The target was the chaperone modulatory protein CbpM from Burkholderiales.

Target sequence: MAFSNPPSSVRRHFTVEAELLDRDALDIESLAHTCSVSAEWVVERVESGLLGAESEGGGRAAWRFTSTQVVRARRIARLERDMDANPELAALVSDLVEEVQALRRQLHGS

Starting nanobody sequence: DVQLVESGGGLVQPGGSLRLSCAASESISGIYALAWYRQGPGEQRELVAVIRLLGPTRYADSVKGRFTISRDNAKNMVYLLMSNLRPEDTAVYYCNRGRKAPWGQGTQVTVSS

Here is the predicted structure of the unmutated complex.
Amino acid sequence: MAFSNPPSSVRRHFTVEAELLDRDALDIESLAHTCSVSAEWVVERVESGLLGAESEGGGRAAWRFTSTQVVRARRIARLERDMDANPELAALVSDLVEEVQALRRQLHGS
Amino acid sequence: DVQLVESGGGLVQPGGSLRLSCAASESISGIYALAWYRQGPGEQRELVAVIRLLGPTRYADSVKGRFTISRDNAKNMVYLLMSNLRPEDTAVYYCNRGRKAPWGQGTQVTVSS
């Protein structure tokens, strides 16, 4: 079944995502706000390896979070809050979600 | 709690390679994430590389393409293969789970000409 291109909102969404990948990502404070968590929550998960950050070697102040990392952080925060998951379990579930999404894309692309 | 003991550090010239080892006192097969950290003189301890049960390994930007973390669950070992070493890689390297005390003694890596 052939579907026409999505409406202009999808093209705007794609353009915004491309601009976010080309621009500065969120800093720690902006990510914490987006996830309704403290800045300390973010630091702890980055430093324990549960959440990734982009950095040019300037320490915590230089950490930036891409849209993919923001989505993951929001999922971890929600799992901890809504399901009382410990941080490692929330991270593992997030890994599984990301893997399933990647596999589904492969199946549609092949 | 699992005890982690680092080894394999030493003096190496710039551009050289070194493999660090981390021996665990218990099975690591169920541990979600294990990581290498390092602390240079007068600096805070920083995350270098992470290996998880599932998903890609992650690296600090300063070491991407040069360092490789791996794990051998059968031997209860974690490794950090360091290539193309630079003087700024000089630090005490630590292996740890989730950035939790207690930390091991670490292993000193010194990169100098």

All structures and binding effects described here were predicted by computation, and none were measured.

## Candidate 1: R52Y/R58Y

R52Y/R58Y replaced two arginines in the binder's CDR2. Arg52 had formed a salt bridge with target Asp95, close to the like-charged target Arg72, and Arg58 had rested against target Gly52.

The candidate scored below the starting design, which remained the incumbent. The binder adopted a different pose, where Tyr52 only grazed target Gly49 and Tyr58 found no steady partner. Losing the salt bridge may have contributed, but neither mutation could be blamed individually.

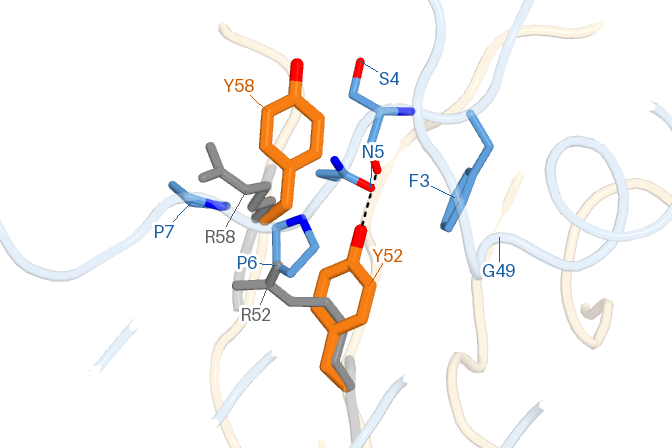
R52Y/R58Y near target Phe3 to Pro7 and Gly49, with the old binder laid onto the new pose, old side chains in gray, new ones in orange and target residues in blue. Only one of the repeated predictions is pictured each time, with dashes for its possible hydrogen bonds; the description keeps to bonds found in a majority of the models.

## Candidate 2: V50Y/G98T

Before V50Y/G98T, the binder's Val50 in CDR2 lay against target Gly49, and Gly98 in CDR3 brushed target Ser48.

This pair scored below the incumbent. Tyr50 kept the Gly49 contact and hydrogen-bonded to its backbone, while Thr98 packed against Ser48. These added contacts did not explain the decline, though larger side chains may have fitted poorly so near the target's backbone.

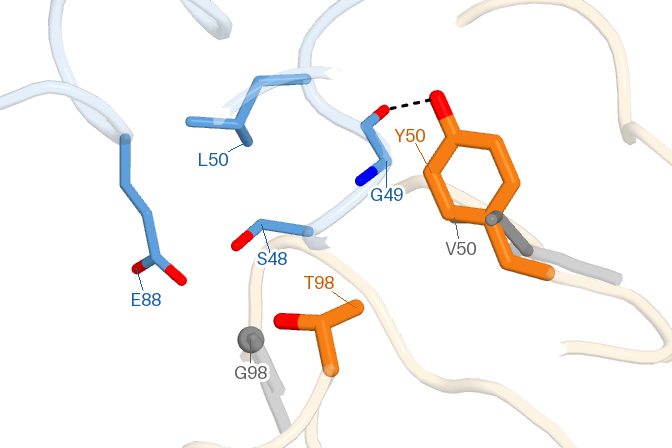
V50Y/G98T beside target Ser48, Gly49, Leu50 and Glu88.

## Candidate 3: Y32D

Y32D changed a CDR1 tyrosine that had nestled against target Leu50, Glu88, Ala91, Leu92 and Asp95, hydrogen-bonding to the last.

The result scored below the incumbent. Asp32 lost that packing and placed a negative charge near target Asp95. A short acid probably suited neither the hydrophobic patch nor its acidic rim.

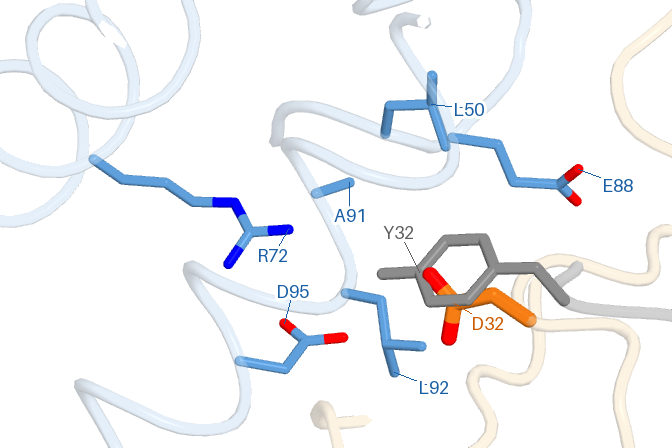
Y32D with target Leu50, Arg72, Glu88, Ala91, Leu92 and Asp95.

## Candidate 4: R52Y/R97Y

R52Y/R97Y exchanged the binder arginines that had formed salt bridges with target Asp95 and Glu88, respectively.

It scored about level with the incumbent and was not kept. In a shifted pose, Tyr52 leaned on target Gly49 and hydrogen-bonded to its backbone, while Tyr97 had no lasting contact. Binder Val50 lost its packing with target Gly49, as did binder Leu54 with target Asp95. The new interactions may have offset these losses, and neither salt bridge appeared indispensable.

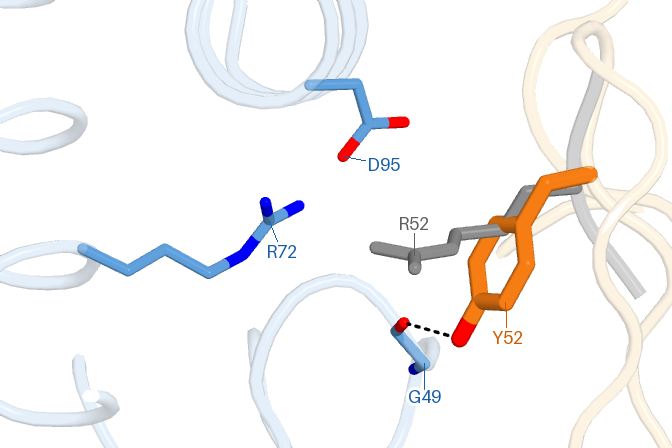
R52Y near target Gly49, Arg72 and Asp95.

## Candidate 5: A33V/R52S

A33V/R52S enlarged the binder's Ala33, a CDR1 residue without steady target contact, and shortened Arg52, the partner of target Asp95.

The candidate scored above the incumbent and replaced it. Val33 lightly touched target Ser48, Gly49 and Leu50, and Ser52 just reached Asp95. Valine may have improved the fit, or serine may have relieved repulsion from target Arg72, but the two effects were not separated.

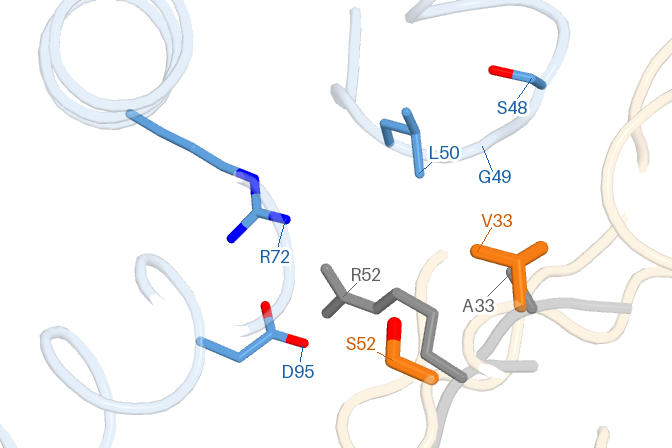
A33V/R52S with target Ser48, Gly49, Leu50, Arg72 and Asp95.

## Candidate 6: Y32L

Y32L put leucine in place of binder Tyr32, which still covered its patch and now hydrogen-bonded to both Arg72 and Asp95 of the target.

Leucine scored below tyrosine. It retained packing only with target Glu88 and Leu92 and made neither hydrogen bond. Hydrophobicity alone apparently could not replace the broad ring and its hydroxyl.

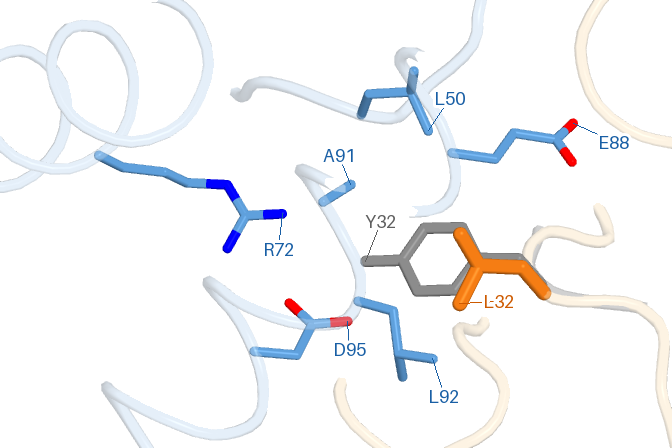
Y32L among target Leu50, Arg72, Glu88, Ala91, Leu92 and Asp95.

## Candidate 7: R58N

R58N shortened binder Arg58, which had lain against target Gly52 and hydrogen-bonded to the backbone of target Gly49.

The score was essentially unchanged, and the incumbent stayed. Asn58 made only glancing contact with target Gly52 and Ala53, suggesting that the arginine's interactions brought little net benefit here.

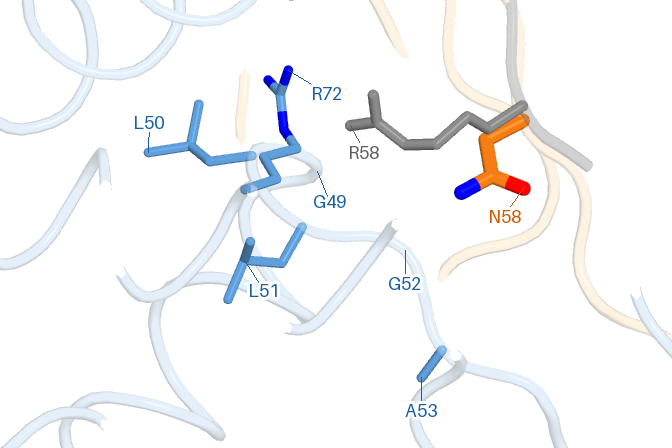
R58N beside target Gly49 to Ala53 and Arg72.

## Candidate 8: S52V/L54N

S52V/L54N altered two CDR2 residues: Ser52 had grazed target Asp95, and Leu54 had packed against target Leu92 and Leu96.

This candidate scored far below the incumbent. No reliable pose was predicted, so new contacts could not be assigned. Putting a polar amide opposite two leucines was a plausible cause, although the branched valine could also have disturbed the loop.

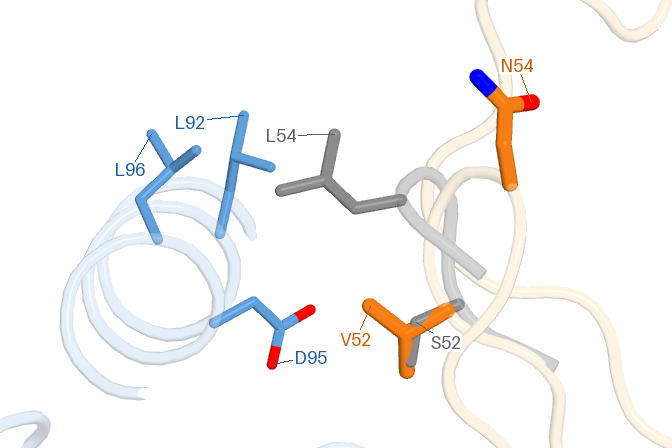
S52V/L54N laid onto the earlier design's pose, with target Leu92, Asp95 and Leu96.

## Candidate 9: R97T

R97T replaced a CDR3 arginine that by now only skimmed target Glu88.

It scored on a par with the incumbent and was not carried forward. Thr97 touched Glu88 just as lightly, binder Lys100 gained packing there, and binder Arg99 no longer sat near target Arg60. Position 97 seemed to contribute little.

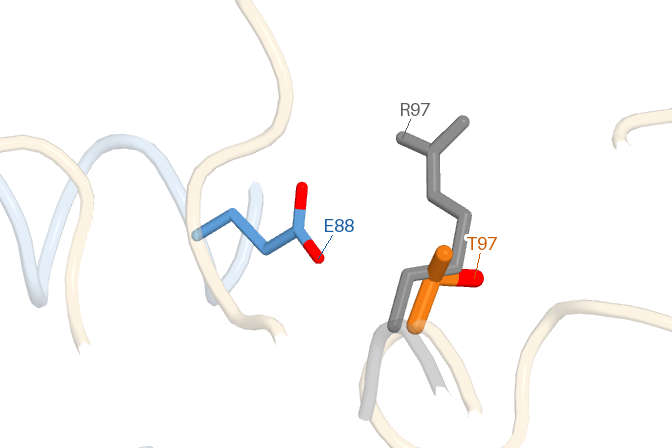
R97T near target Glu88.

## Candidate 10: R99K

R99K preserved the charge of a CDR3 residue that had packed against target Glu47 and formed a salt bridge with it, near target Arg60.

Lysine scored above arginine, giving a new incumbent. Lys99 had the same partners, so the contacts did not explain the gain. Its smaller charged group may have been easier to accommodate between Glu47 and Arg60.

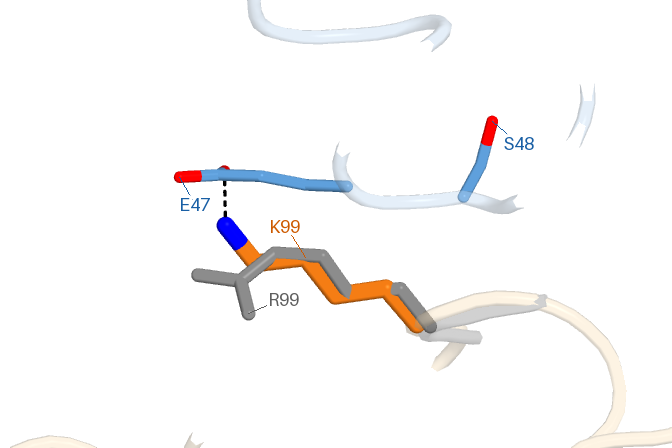
R99K beside target Glu47 and Ser48.

## Candidate 11: L53F/L54G

L53F/L54G changed adjacent binder leucines. Leu53 had brushed target Leu92, while Leu54 had rested on target Leu92 and Leu96.

The pair scored below the incumbent. Phe53 still only grazed Leu92, and Gly54 held no steady contact. The likeliest reading was that the larger ring failed to make up for the hydrophobic packing lost next door.

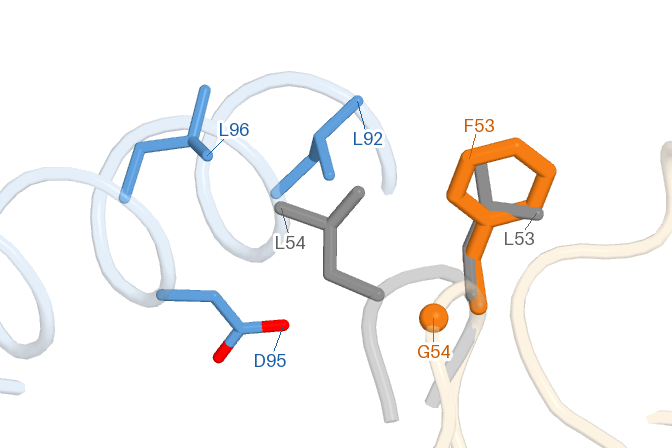
L53F/L54G with target Leu92, Asp95 and Leu96.

## Candidate 12: L53F/R58Q

L53F/R58Q replaced binder Leu53, at the edge of target Leu92, and binder Arg58, which had engaged target Gly49 and Gly52.

Together they scored below the incumbent. Phe53 stayed peripheral, while Gln58 hydrogen-bonded to the backbones of both glycines. Binder Leu54 traded target Leu92 for Asp95, and binder Gly98 gained a backbone hydrogen bond to target Ser48. The lost hydrophobic contact may have outweighed the new bonds. Phe53, shared with the previous candidate, was also suspect but was not tested alone.

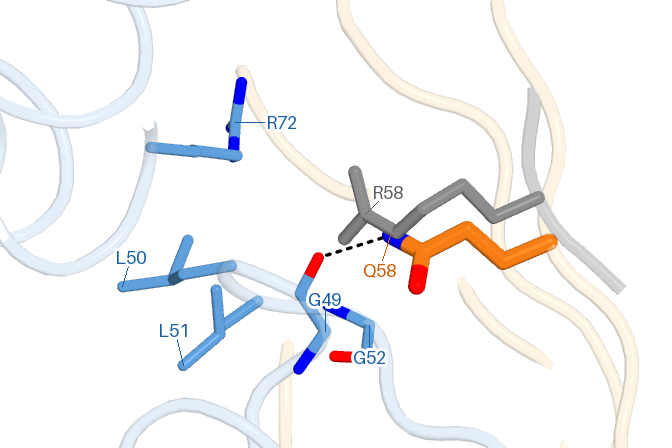
R58Q beside target Gly49 to Gly52 and Arg72.

## Candidate 13: Y32T/K100Y

Y32T/K100Y removed the binder's ring from the patch around target Leu50 and Leu92, and replaced a CDR3 lysine that had formed a salt bridge with target Glu88.

The combination scored below the incumbent. Thr32 packed only against Leu92, while Tyr100 met target Ser48, Leu50 and Glu88, and binder Val33 settled against target Gly49 and Leu50. Binder Leu54 again swapped Leu92 for Asp95, and binder Lys64 lost its salt bridge with target Glu54. The new packing probably could not repay the loss of Tyr32 and the charge pairs.

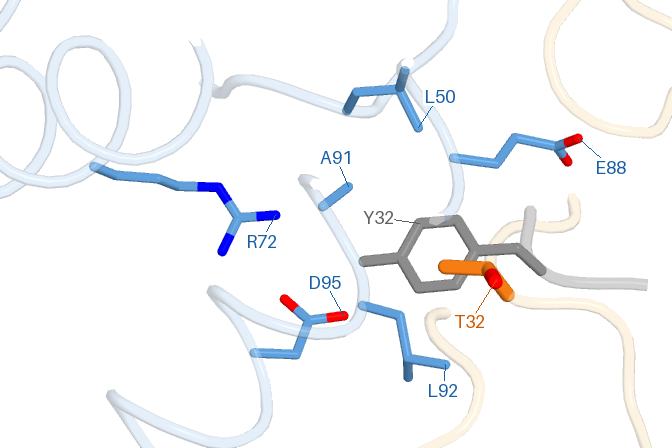
Y32T with target Leu50, Arg72, Glu88, Ala91, Leu92 and Asp95.

## Candidate 14: S52R/R58N

S52R/R58N returned arginine to binder position 52, where serine had just reached target Asp95, and removed the arginine that had contacted target Gly49 and Gly52.

This candidate scored above the incumbent and took its place. Arg52 regained the Asp95 salt bridge despite nearby target Arg72, Asn58 brushed Gly52, and binder Tyr32 added a hydrogen bond to the backbone of target Ala91. Since R58N alone had been neutral in an earlier incumbent, Arg52 or the pairing probably drove the gain. That also hinted that Val33 had been the useful half of A33V/R52S.

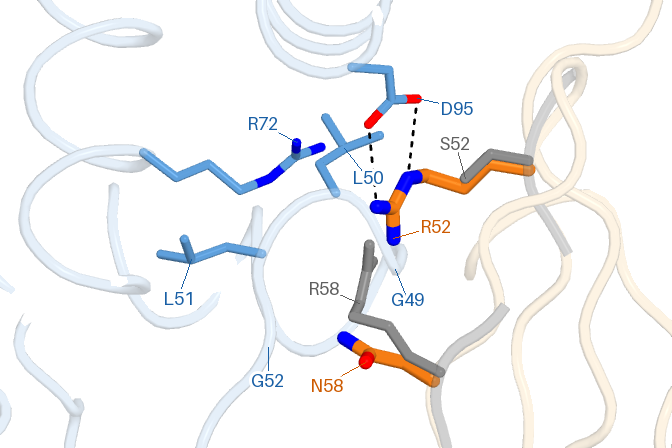
S52R/R58N near target Gly49 to Gly52, Arg72 and Asp95.

## Candidate 15: L34M

L34M changed a CDR1 leucine that had no steady contact with the target.

The two versions scored about the same, so leucine stayed. Met34 also made no lasting contact, consistent with a conservative exchange away from the interface.

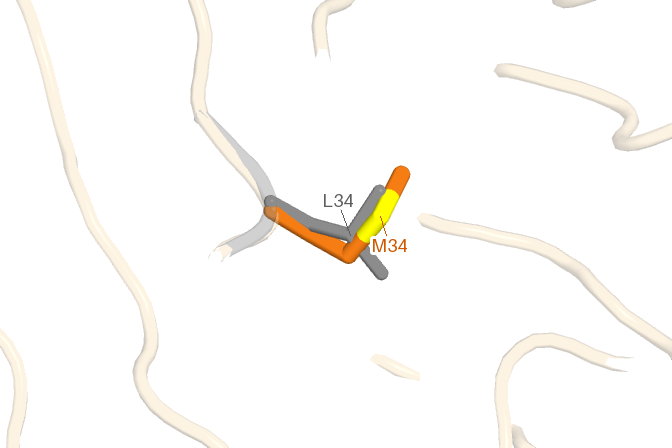
L34M, with no target residue close enough to be drawn.

## Candidate 16: G98Q

G98Q added a side chain to the CDR3 glycine that had lightly touched target Ser48.

It scored far below the incumbent. Gln98 packed against target Glu88, but binder Lys100 lost its salt bridge there, and binder Lys99 lost its packing with target Glu47. Glycine's small size or backbone freedom probably helped the loop position both lysines.

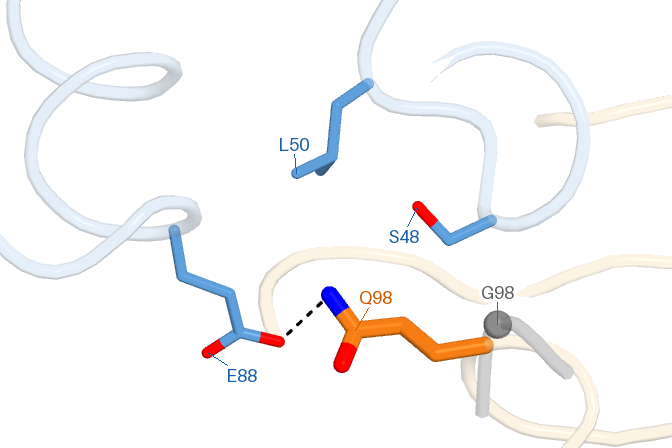
G98Q with target Ser48, Leu50 and Glu88.

## The final design and what the predictions favored

Candidate 14 was the best overall. It differed from the start by A33V/R58N/R99K and scored far above it, with a confidently predicted interface.

Final sequence: DVQLVESGGGLVQPGGSLRLSCAASESISGIYVLAWYRQGPGEQRELVAVIRLLGPTNYADSVKGRFTISRDNAKNMVYLLMSNLRPEDTAVYYCNRGKKAPWGQGTQVTVSS

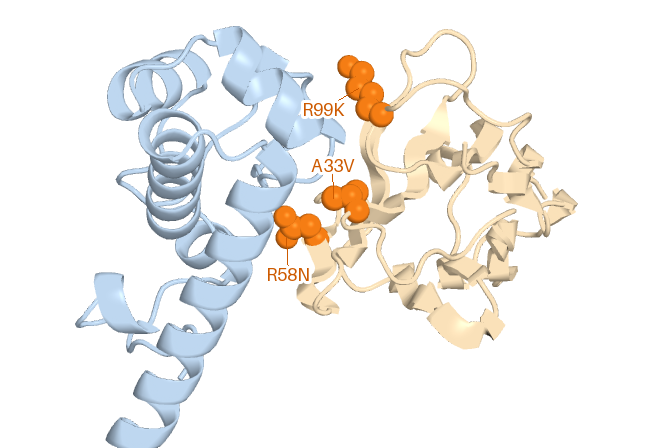
The final complex, with the target in pale blue, the binder in pale orange and the side chains changed by A33V/R58N/R99K as orange spheres.

The predictions favored a binder that covered the target's hydrophobic patch, with tyrosine at 32 over target Leu50, Ala91 and Leu92, hydrogen-bonded to Asp95, and leucine at 54 against target Leu92 and Leu96. Around this core, they favored positive binder residues facing target acids: Arg52 with Asp95, Lys64 with Glu54, Lys99 with Glu47 and Lys100 with Glu88. Lysine was preferred to arginine at 99, whereas the arginines at 58 and 97 were dispensable.

Near target Ser48 and Gly49, compact binder residues appeared to fit best: Val33, Val50 and especially Gly98. The framework's Tyr37 and Asp61 hydrogen-bonded to the backbones of target Glu47 and Ser55, respectively, though like Lys64 they were never varied.

The predictions argued against smaller or acidic residues at binder position 32 and against bulk at 98. Less firmly, because the mutations came in pairs, they also disfavored glycine or asparagine at 54 and aromatic residues at 50, 53, 58 and 100. Extra contacts alone were a poor guide to predicted binding, particularly when they displaced existing packing or salt bridges.